# Changing a minibinder against a Janibacter GRAM domain protein

Let's begin with a phenylalanine. It sits right beside another in a loop of our target, a GRAM domain-containing protein from Janibacter, and together they offer a binder a greasy, aromatic surface. Nobody has measured binding here: every structure and outcome you'll meet comes from a structure prediction model.

Here is the target, possibly one domain of the full protein: MKSPKHLLLPGEVVQDTWFANHTQHAQRAVGGRLFLTSHRLLFEPNSIDAALAGQPWAAPLGSIDRAVVTGIDLSQFFGGGLRRRLVVSFKDGSNALFVVNGAARKAAAITAAAGR

And here is our starting minibinder, 93 residues long: DELELARLLFLLAMGFPDDDEDSDPELEARVLEKARELFRGEDDERFLRLARIAFREYEDEDENEEFLSIAARLFNEVTGRDLDADRFLREIQ

Here is the predicted structure of the unmutated complex.
Amino acid sequence: MKSPKHLLLPGEVVQDTWFANHTQHAQRAVGGRLFLTSHRLLFEPNSIDAALAGQPWAAPLGSIDRAVVTGIDLSQFFGGGLRRRLVVSFKDGSNALFVVNGAARKAAAITAAAGR
Amino acid sequence: DELELARLLFLLAMGFPDDDEDSDPELEARVLEKARELFRGEDDERFLRLARIAFREYEDEDENEEFLSIAARLFNEVTGRDLDADRFLREIQ
Repeated sequence: MKSPKHLLLPGEVVQDTWFANHTQHAQRAVGGRLFLTSHRLLFEPNSIDAALAGQPWAAPLGSIDRAVVTGIDLSQFFGGGLRRRLVVSFKDGSNALFVVNGAARKAAAITAAAGR
Repeated sequence: DELELARLLFLLAMGFPDDDEDSDPELEARVLEKARELFRGEDDERFLRLARIAFREYEDEDENEEFLSIAARLFNEVTGRDLDADRFLREIQ
């Protein structure tokens, strides 16, 4: 299992890792890895997208309301809208969108982790 | 330019549904059509070089085969060849 390159928090353990595209703009999906840890949901761009200004991203599990799968959005062709996306909804009303394989199973895993 | 094309290869590879999602032949056809458009004029050797760049990011054994299978499908579509994932891996090494 791939470990993140950024420092983990004290006591933080990586529980799963997935290839993912993170929608960072309507026409920009950034490729990389999504990590589910004991503390956070963490995204690291691959070296290609990092060199092209793709951004790392993280959110504490406690900030997450739920995760679900959303439908296709062809207006965001290069933003990941060609597939159903994992939508992580936050308690403050904001969202993060990811293309991942097995999105329904992963949404369930994130929702369960957020409820702990 | 080469880095941008490698990024687009990864983006298109993630556009294919896996076994956990319903197949959508029209959507897959759109992805393949876009691949032909974006990589028009690229020869086999340049596509293989782009795949090598992207492959270094996915050396993790759990996800490497999935990327290689989809990259081989894109390669075959663009070039008209018929490689499976194992043969494609040998070509990019």

That phenylalanine is the target's Phe78, and its neighbor is Phe77. The site also includes a strand carrying Phe19 and a short helix running from Ser47 to Leu52. A script picks each change to the binder, and we compare the result with the best design so far.

## Glu63 to Asp

The binder's Glu63, in helix 4, rests against the target's Phe19. When we shorten it to Asp, predicted binding stays about where it is. Asp63 forms a salt bridge with the target's Arg33, while the binder's Phe67 picks up Phe19. The trade seems even, and we keep the starting design.

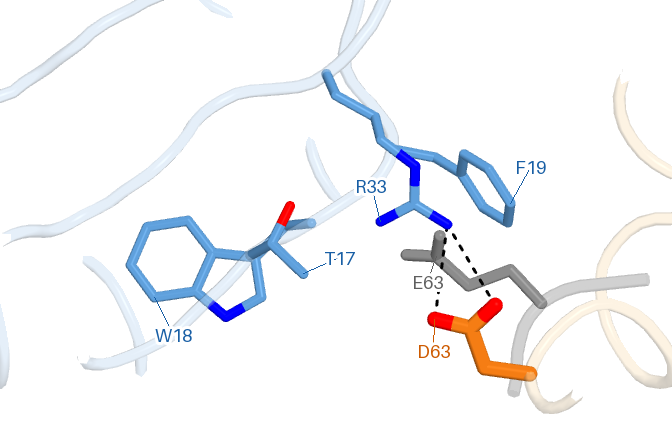
Glu63 to Asp near the target's Thr17, Trp18, Phe19 and Arg33, with the old side chain gray, the new one orange and target residues blue. Here and below, any dashes link polar atoms that lie close in one sampled model; a bond that most other predictions lack is treated as absent in the text.

## Phe16 to Val

Phe16, in a binder loop, only grazes the target's Arg83 and Asn101. Putting Val here improves the predicted affinity. Val grazes the same residues, so the local contacts don't explain it. Elsewhere, the binder's Leu12 and Arg30 reach the target's Phe77 and Leu74, while its Glu66 loses a hydrogen bond to Asn101. Perhaps the binder settles differently. We carry Val16 forward.

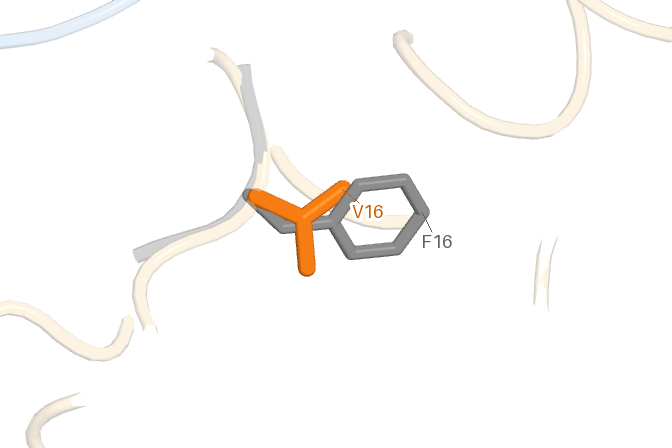
Phe16 to Val, with no target residue close enough to draw.

## Leu12 to Val

Leu12, in the binder's helix 1, now leans on the target's Phe77. The Val variant is predicted to bind far worse, and the model cannot place it with confidence. Valine is shorter and less comfortable in a helix, and either could matter. Leu12 stays.

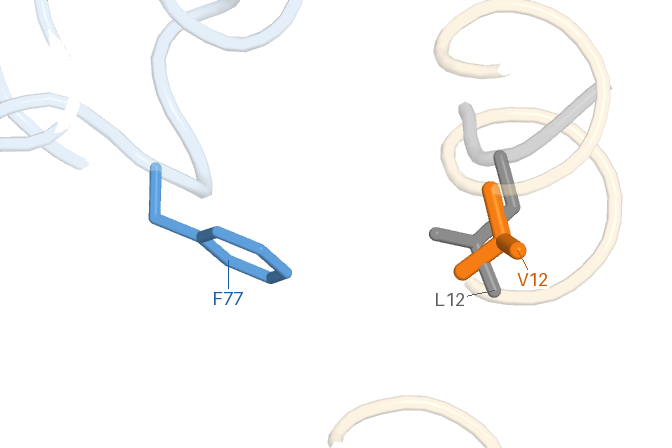
Leu12 to Val beside the target's Phe77.

## Leu27 to Val

Over in helix 2, the binder's Leu27 nestles against the target's Ile72 and Leu82. From what the model says, Val likely diminishes binding. It only brushes Leu82, and the binder's Met14 loses the target's Phe19. This hydrophobic patch appears to need leucine's reach, so we keep it.

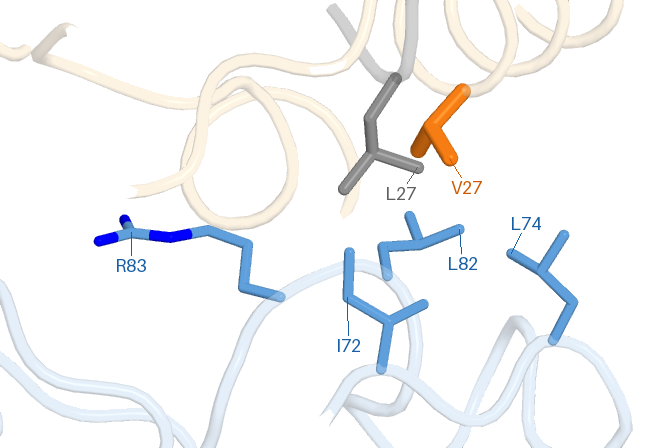
Leu27 to Val among the target's Ile72, Leu74, Leu82 and Arg83.

## Glu57 to Ser

The binder's Glu57, in helix 3, lies against the target's Asn46 and Ser47, hydrogen bonding to both the backbone and side chain of Ser47. What happens to predicted binding with Ser is that it drops sharply. No reliable arrangement emerges, plausibly because serine is too short to make those bonds. Glu57 remains.

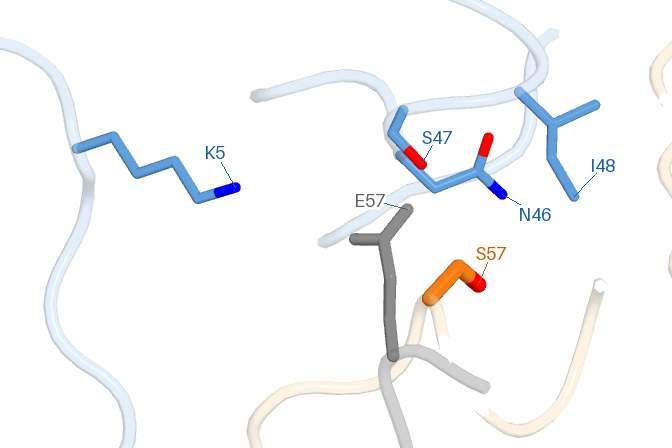
Glu57 to Ser, laid onto the earlier design's pose, with the target's Lys5, Asn46, Ser47 and Ile48.

## Arg7 to Leu

Arg7, in the binder's helix 1, touches the target's Arg28, Asp49 and Leu52 and hydrogen bonds to the backbone of Ala29. Notice that it puts a positive charge near Arg28. Introduced here, Leu gives a badly compromised predicted affinity, and the docking becomes uncertain. Arginine's reach and hydrogen bond probably outweigh any repulsion. We leave it in place.

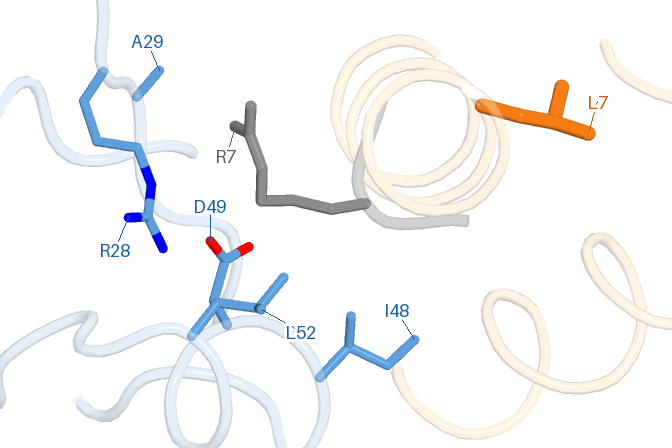
Arg7 to Leu, laid onto the earlier design's pose, with the target's Arg28, Ala29, Ile48, Asp49 and Leu52.

## Glu57 to Gln

Back to the binder's Glu57 and its grip on the target's Ser47. The Gln variant, similar in size but neutral, is expected to bind worse. It keeps the bond to the serine side chain but loses the backbone bond, and contacts with the target's Phe77 and Leu74 lapse too. Length alone seems insufficient, so the carboxylate stays.

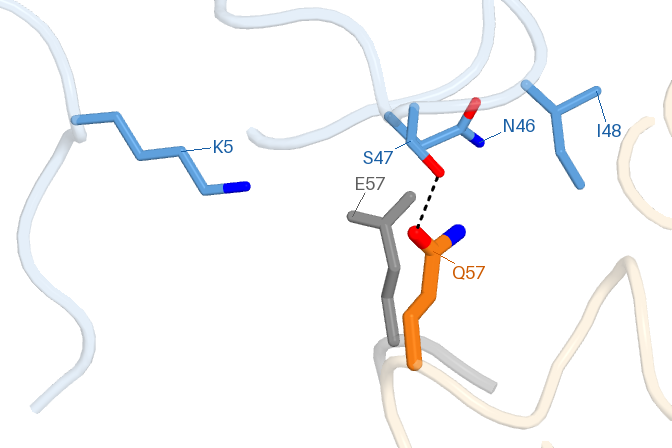
Glu57 to Gln near the target's Lys5, Asn46, Ser47 and Ile48.

## Glu4 to Ile

Glu4, early in the binder's helix 1, hardly reaches the target's Leu52. The model suggests that Ile greatly diminishes binding, and it finds no convincing placement. So faint a contact cannot explain that, though an acidic residue may help stabilize the start of the helix. We keep Glu4.

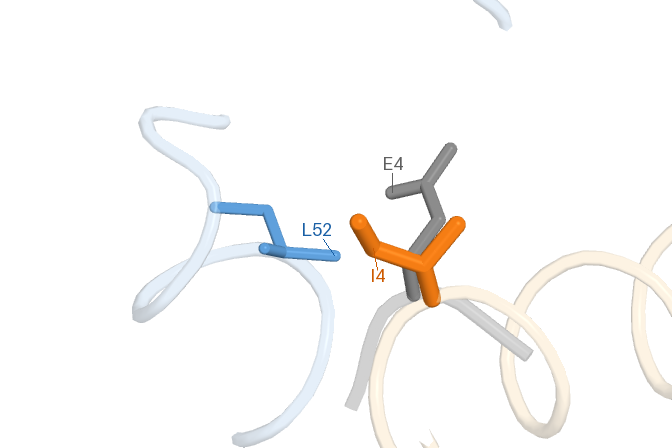
Glu4 to Ile beside the target's Leu52.

## Phe10 to Met

The binder's Phe10, also in helix 1, lies over the target's Gly31. With Met, predicted binding goes up. Met10 itself only skims the target's Asn46 and Ile48, but the binder's Arg7 and Glu57 now meet Ile48 as its Ile53 lets go, and Met14 reaches the target's Val100. A flexible side chain may let its neighbors fit more closely. This becomes the best design so far.

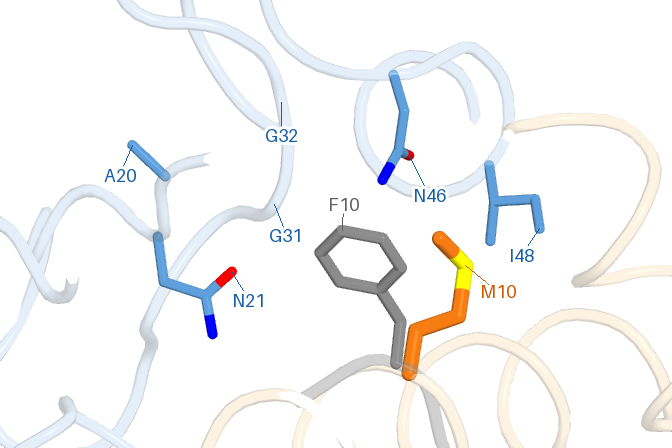
Phe10 to Met among the target's Ala20, Asn21, Gly31, Gly32, Asn46 and Ile48.

## Leu11 to Gln

Next door, the binder's Leu11 presses on the target's Phe78. Introducing Gln leaves the predicted affinity severely compromised. Yet Gln still touches Phe78, and even adds a hydrogen bond to its backbone. Presumably that does not repay the cost of burying a polar amide by an aromatic ring. Leu11 stays.

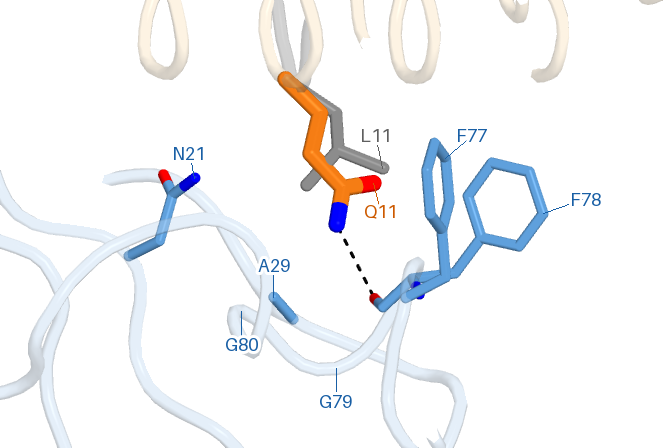
Leu11 to Gln near the target's Asn21, Ala29, Phe77, Phe78, Gly79 and Gly80.

## Leu38 to Gly

Leu38, in the binder's helix 2, lightly touches the same Phe78. The Gly variant is predicted to bind worse. Gly makes no lasting contact, and the binder's Leu8 also loses Phe78, despite gains at the target's Leu52 and Arg33. Glycine probably loosens both the helix and the pocket around the ring. We retain Leu38.

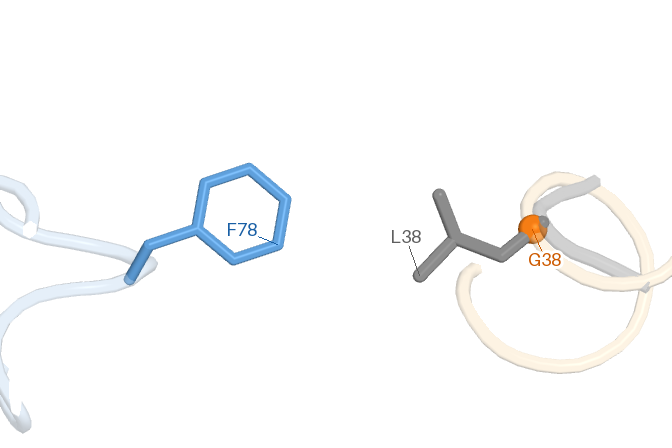
Leu38 to Gly beside the target's Phe78.

## Leu3 to Ile

The binder's Leu3, in helix 1, spans the target's Ile48 and Leu52. By the model's account, Ile likely weakens binding. It holds Leu52 but loses Ile48. The two side chains are equally large, so where they branch seems to matter. Leu3 remains.

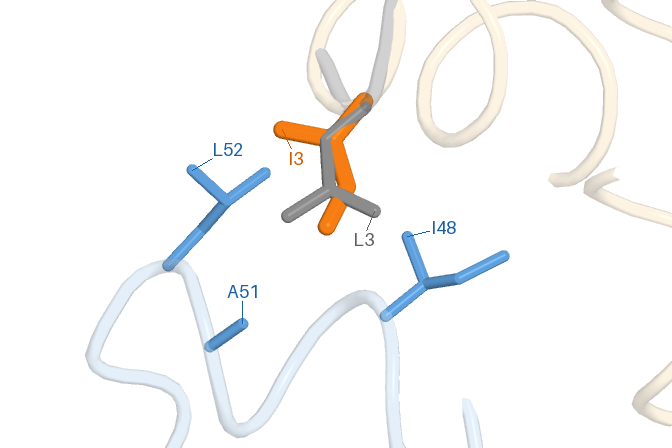
Leu3 to Ile near the target's Ile48, Ala51 and Leu52.

## Tyr58 to Phe

Tyr58, in a binder loop, sits against the target's Phe19. Remove its hydroxyl to make Phe, and predicted binding goes down. The ring still meets Phe19, so the contacts give no clear reason. The hydroxyl does bond to the target's Asn46 in the starting design, which hints at a polar role. We keep Tyr58.

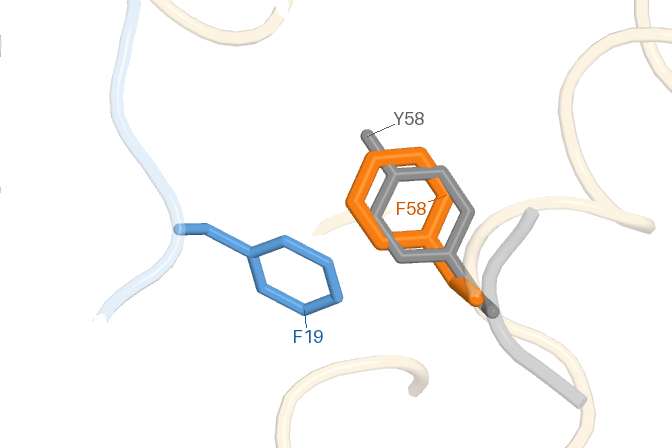
Tyr58 to Phe beside the target's Phe19.

## Tyr58 to Arg

Take that same tyrosine on the target's Phe19, and try Arg. The computed affinity is heavily compromised. Arg still touches Phe19, the binder's Met10 gains the target's Ile48, and its Asp22 loses a bond to the backbone of the target's Gly102. A flexible, charged chain may be a poor substitute for the whole phenol group. Tyr58 stays.

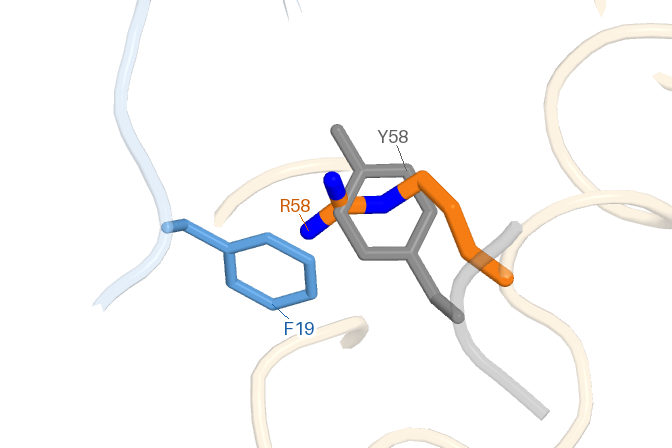
Tyr58 to Arg beside the target's Phe19.

## Leu12 to Val, with Met10 present

The binder's Leu12 still rests on the target's Phe77, and we revisit it now that Met10 is in place. The Val variant is predicted to bind worse, though less drastically than before. Val12 has no steady hold on the target, which supports the idea that it is too short. We keep leucine.

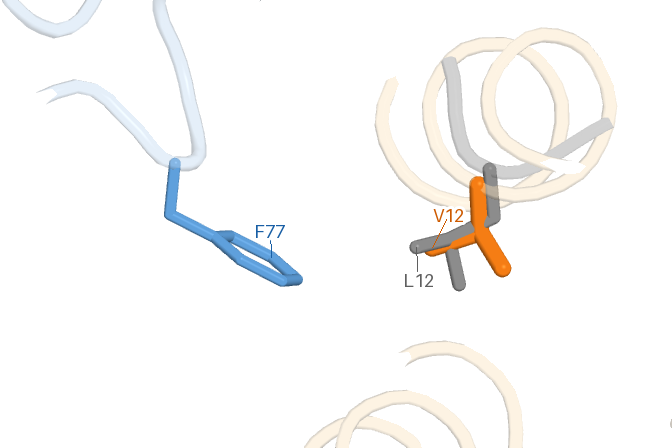
Leu12 to Val in the Met10 design, beside the target's Phe77.

## Asn64 to Ala

Asn64, in the binder's helix 4, has no persistent contact with the target. From what the model says, Ala likely enhances binding. Ala makes no such contact either, and the binder's Asp22 loses its bond to the target's Gly102. The interface offers no explanation, but alanine favors helices and may steady this one. We carry Ala64 forward.

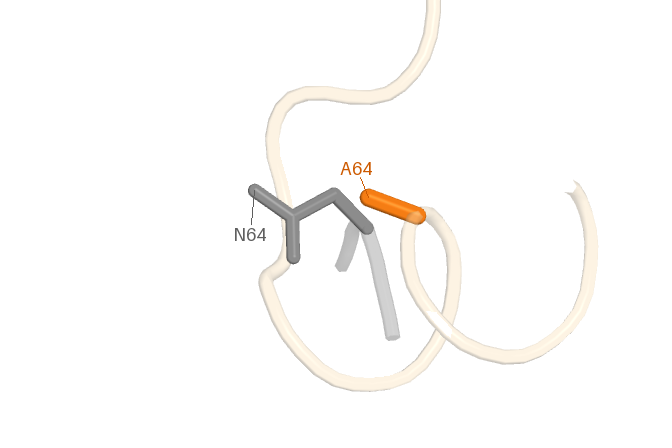
Asn64 to Ala, with no target residue near enough to draw.

## Glu59 to Trp

Glu59, in a binder loop, forms a salt bridge with the target's Lys2. What happens to predicted binding with Trp is that it falls steeply. Trp lies against the target's Lys2, Arg33 and Phe35, but the salt bridge is gone, as is the binder's Arg30 contact with Leu74. This positively charged spot seems to prefer an acid to bulk. Glu59 remains.

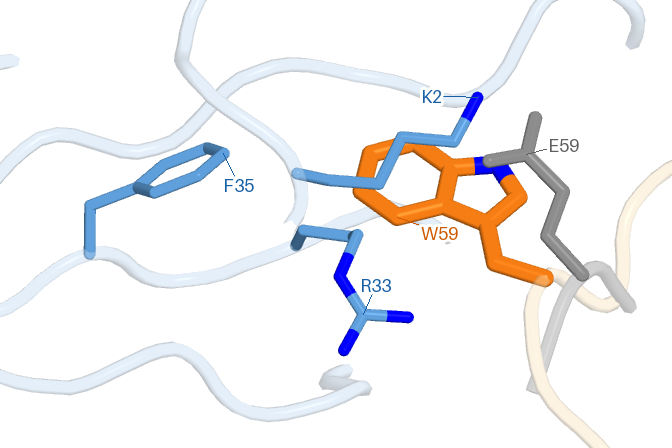
Glu59 to Trp near the target's Lys2, Arg33 and Phe35.

## Met14 to Phe

The binder's Met14, in helix 1, touches the target's Phe19, Asn21 and Val99, while its backbone hydrogen bonds to Arg83. Introduced here, Phe improves the predicted affinity. It preserves all of that and adds the target's Ala20 and Val100, and the binder's Leu27 gains Leu74. The broad ring probably fills this hollow more completely. We adopt Phe14.

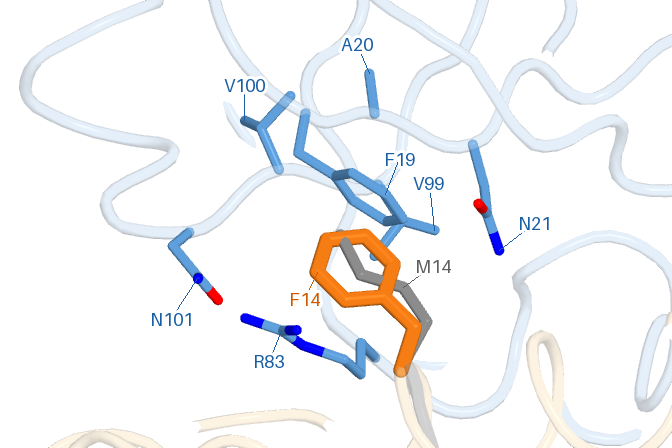
Met14 to Phe among the target's Phe19, Ala20, Asn21, Arg83, Val99, Val100 and Asn101.

## Glu57 to Arg

The binder's Glu57 now touches the target's Asn46, Ser47 and Ile48, still bonded to Ser47 as before. The Arg variant is predicted to bind far worse. It keeps Ile48 and the bond to the serine side chain, but loses the backbone bond. New salt bridges appear at the target's Asp49 and Arg83, while hydrophobic contacts with Val100, Ile72 and Leu74 vanish. Taking Ser, Gln and Arg together, we can infer that this spot needs a carboxylate to accept the backbone bond. Glu57 stays.

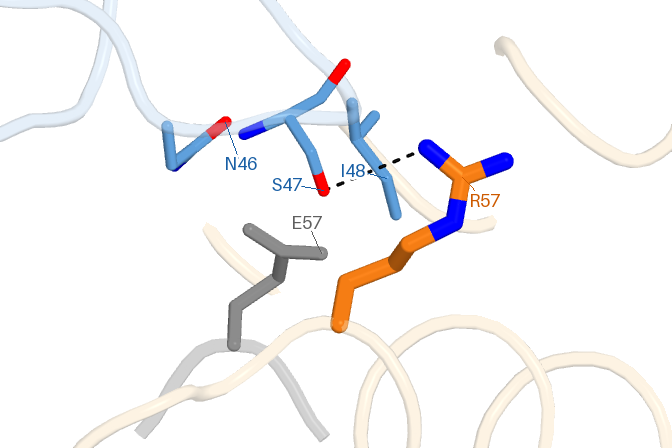
Glu57 to Arg near the target's Asn46, Ser47 and Ile48.

## What this target wants

Our best design overall combines Phe16 to Val, Phe10 to Met, Asn64 to Ala and Met14 to Phe. It is predicted to bind far better than the start, with a confidently modelled interface.

Here is its sequence: DELELARLLMLLAFGVPDDDEDSDPELEARVLEKARELFRGEDDERFLRLARIAFREYEDEDEAEEFLSIAARLFNEVTGRDLDADRFLREIQ

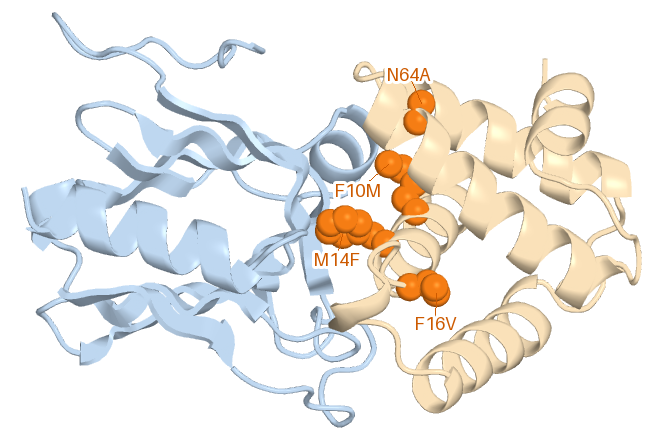
The whole final complex, with the target pale blue, the binder pale orange and the side chains that differ from the start as orange spheres.

So what do the predictions favor? They favor leucines at binder positions 11, 12 and 38 around the target's Phe77 and Phe78, at 27 against Ile72 and Leu74, and at 3 across Ile48 and Leu52. They favor Phe14 in the hollow by the target's Phe19 and Val99, with Tyr58 also against Phe19. Among polar residues, they favor the binder's Glu57 at Ser47, Glu59 by Lys2, and Arg7 reaching toward Asp49.

Around the edges, the model prefers the binder's Met10, Val16, Ala64 and Glu4, and accepts either acid at 63. It argues against shortening or rebranching the leucines, putting a polar side chain at 11, or giving up the acids at 57 and 59, even when the replacement brings new contacts of its own.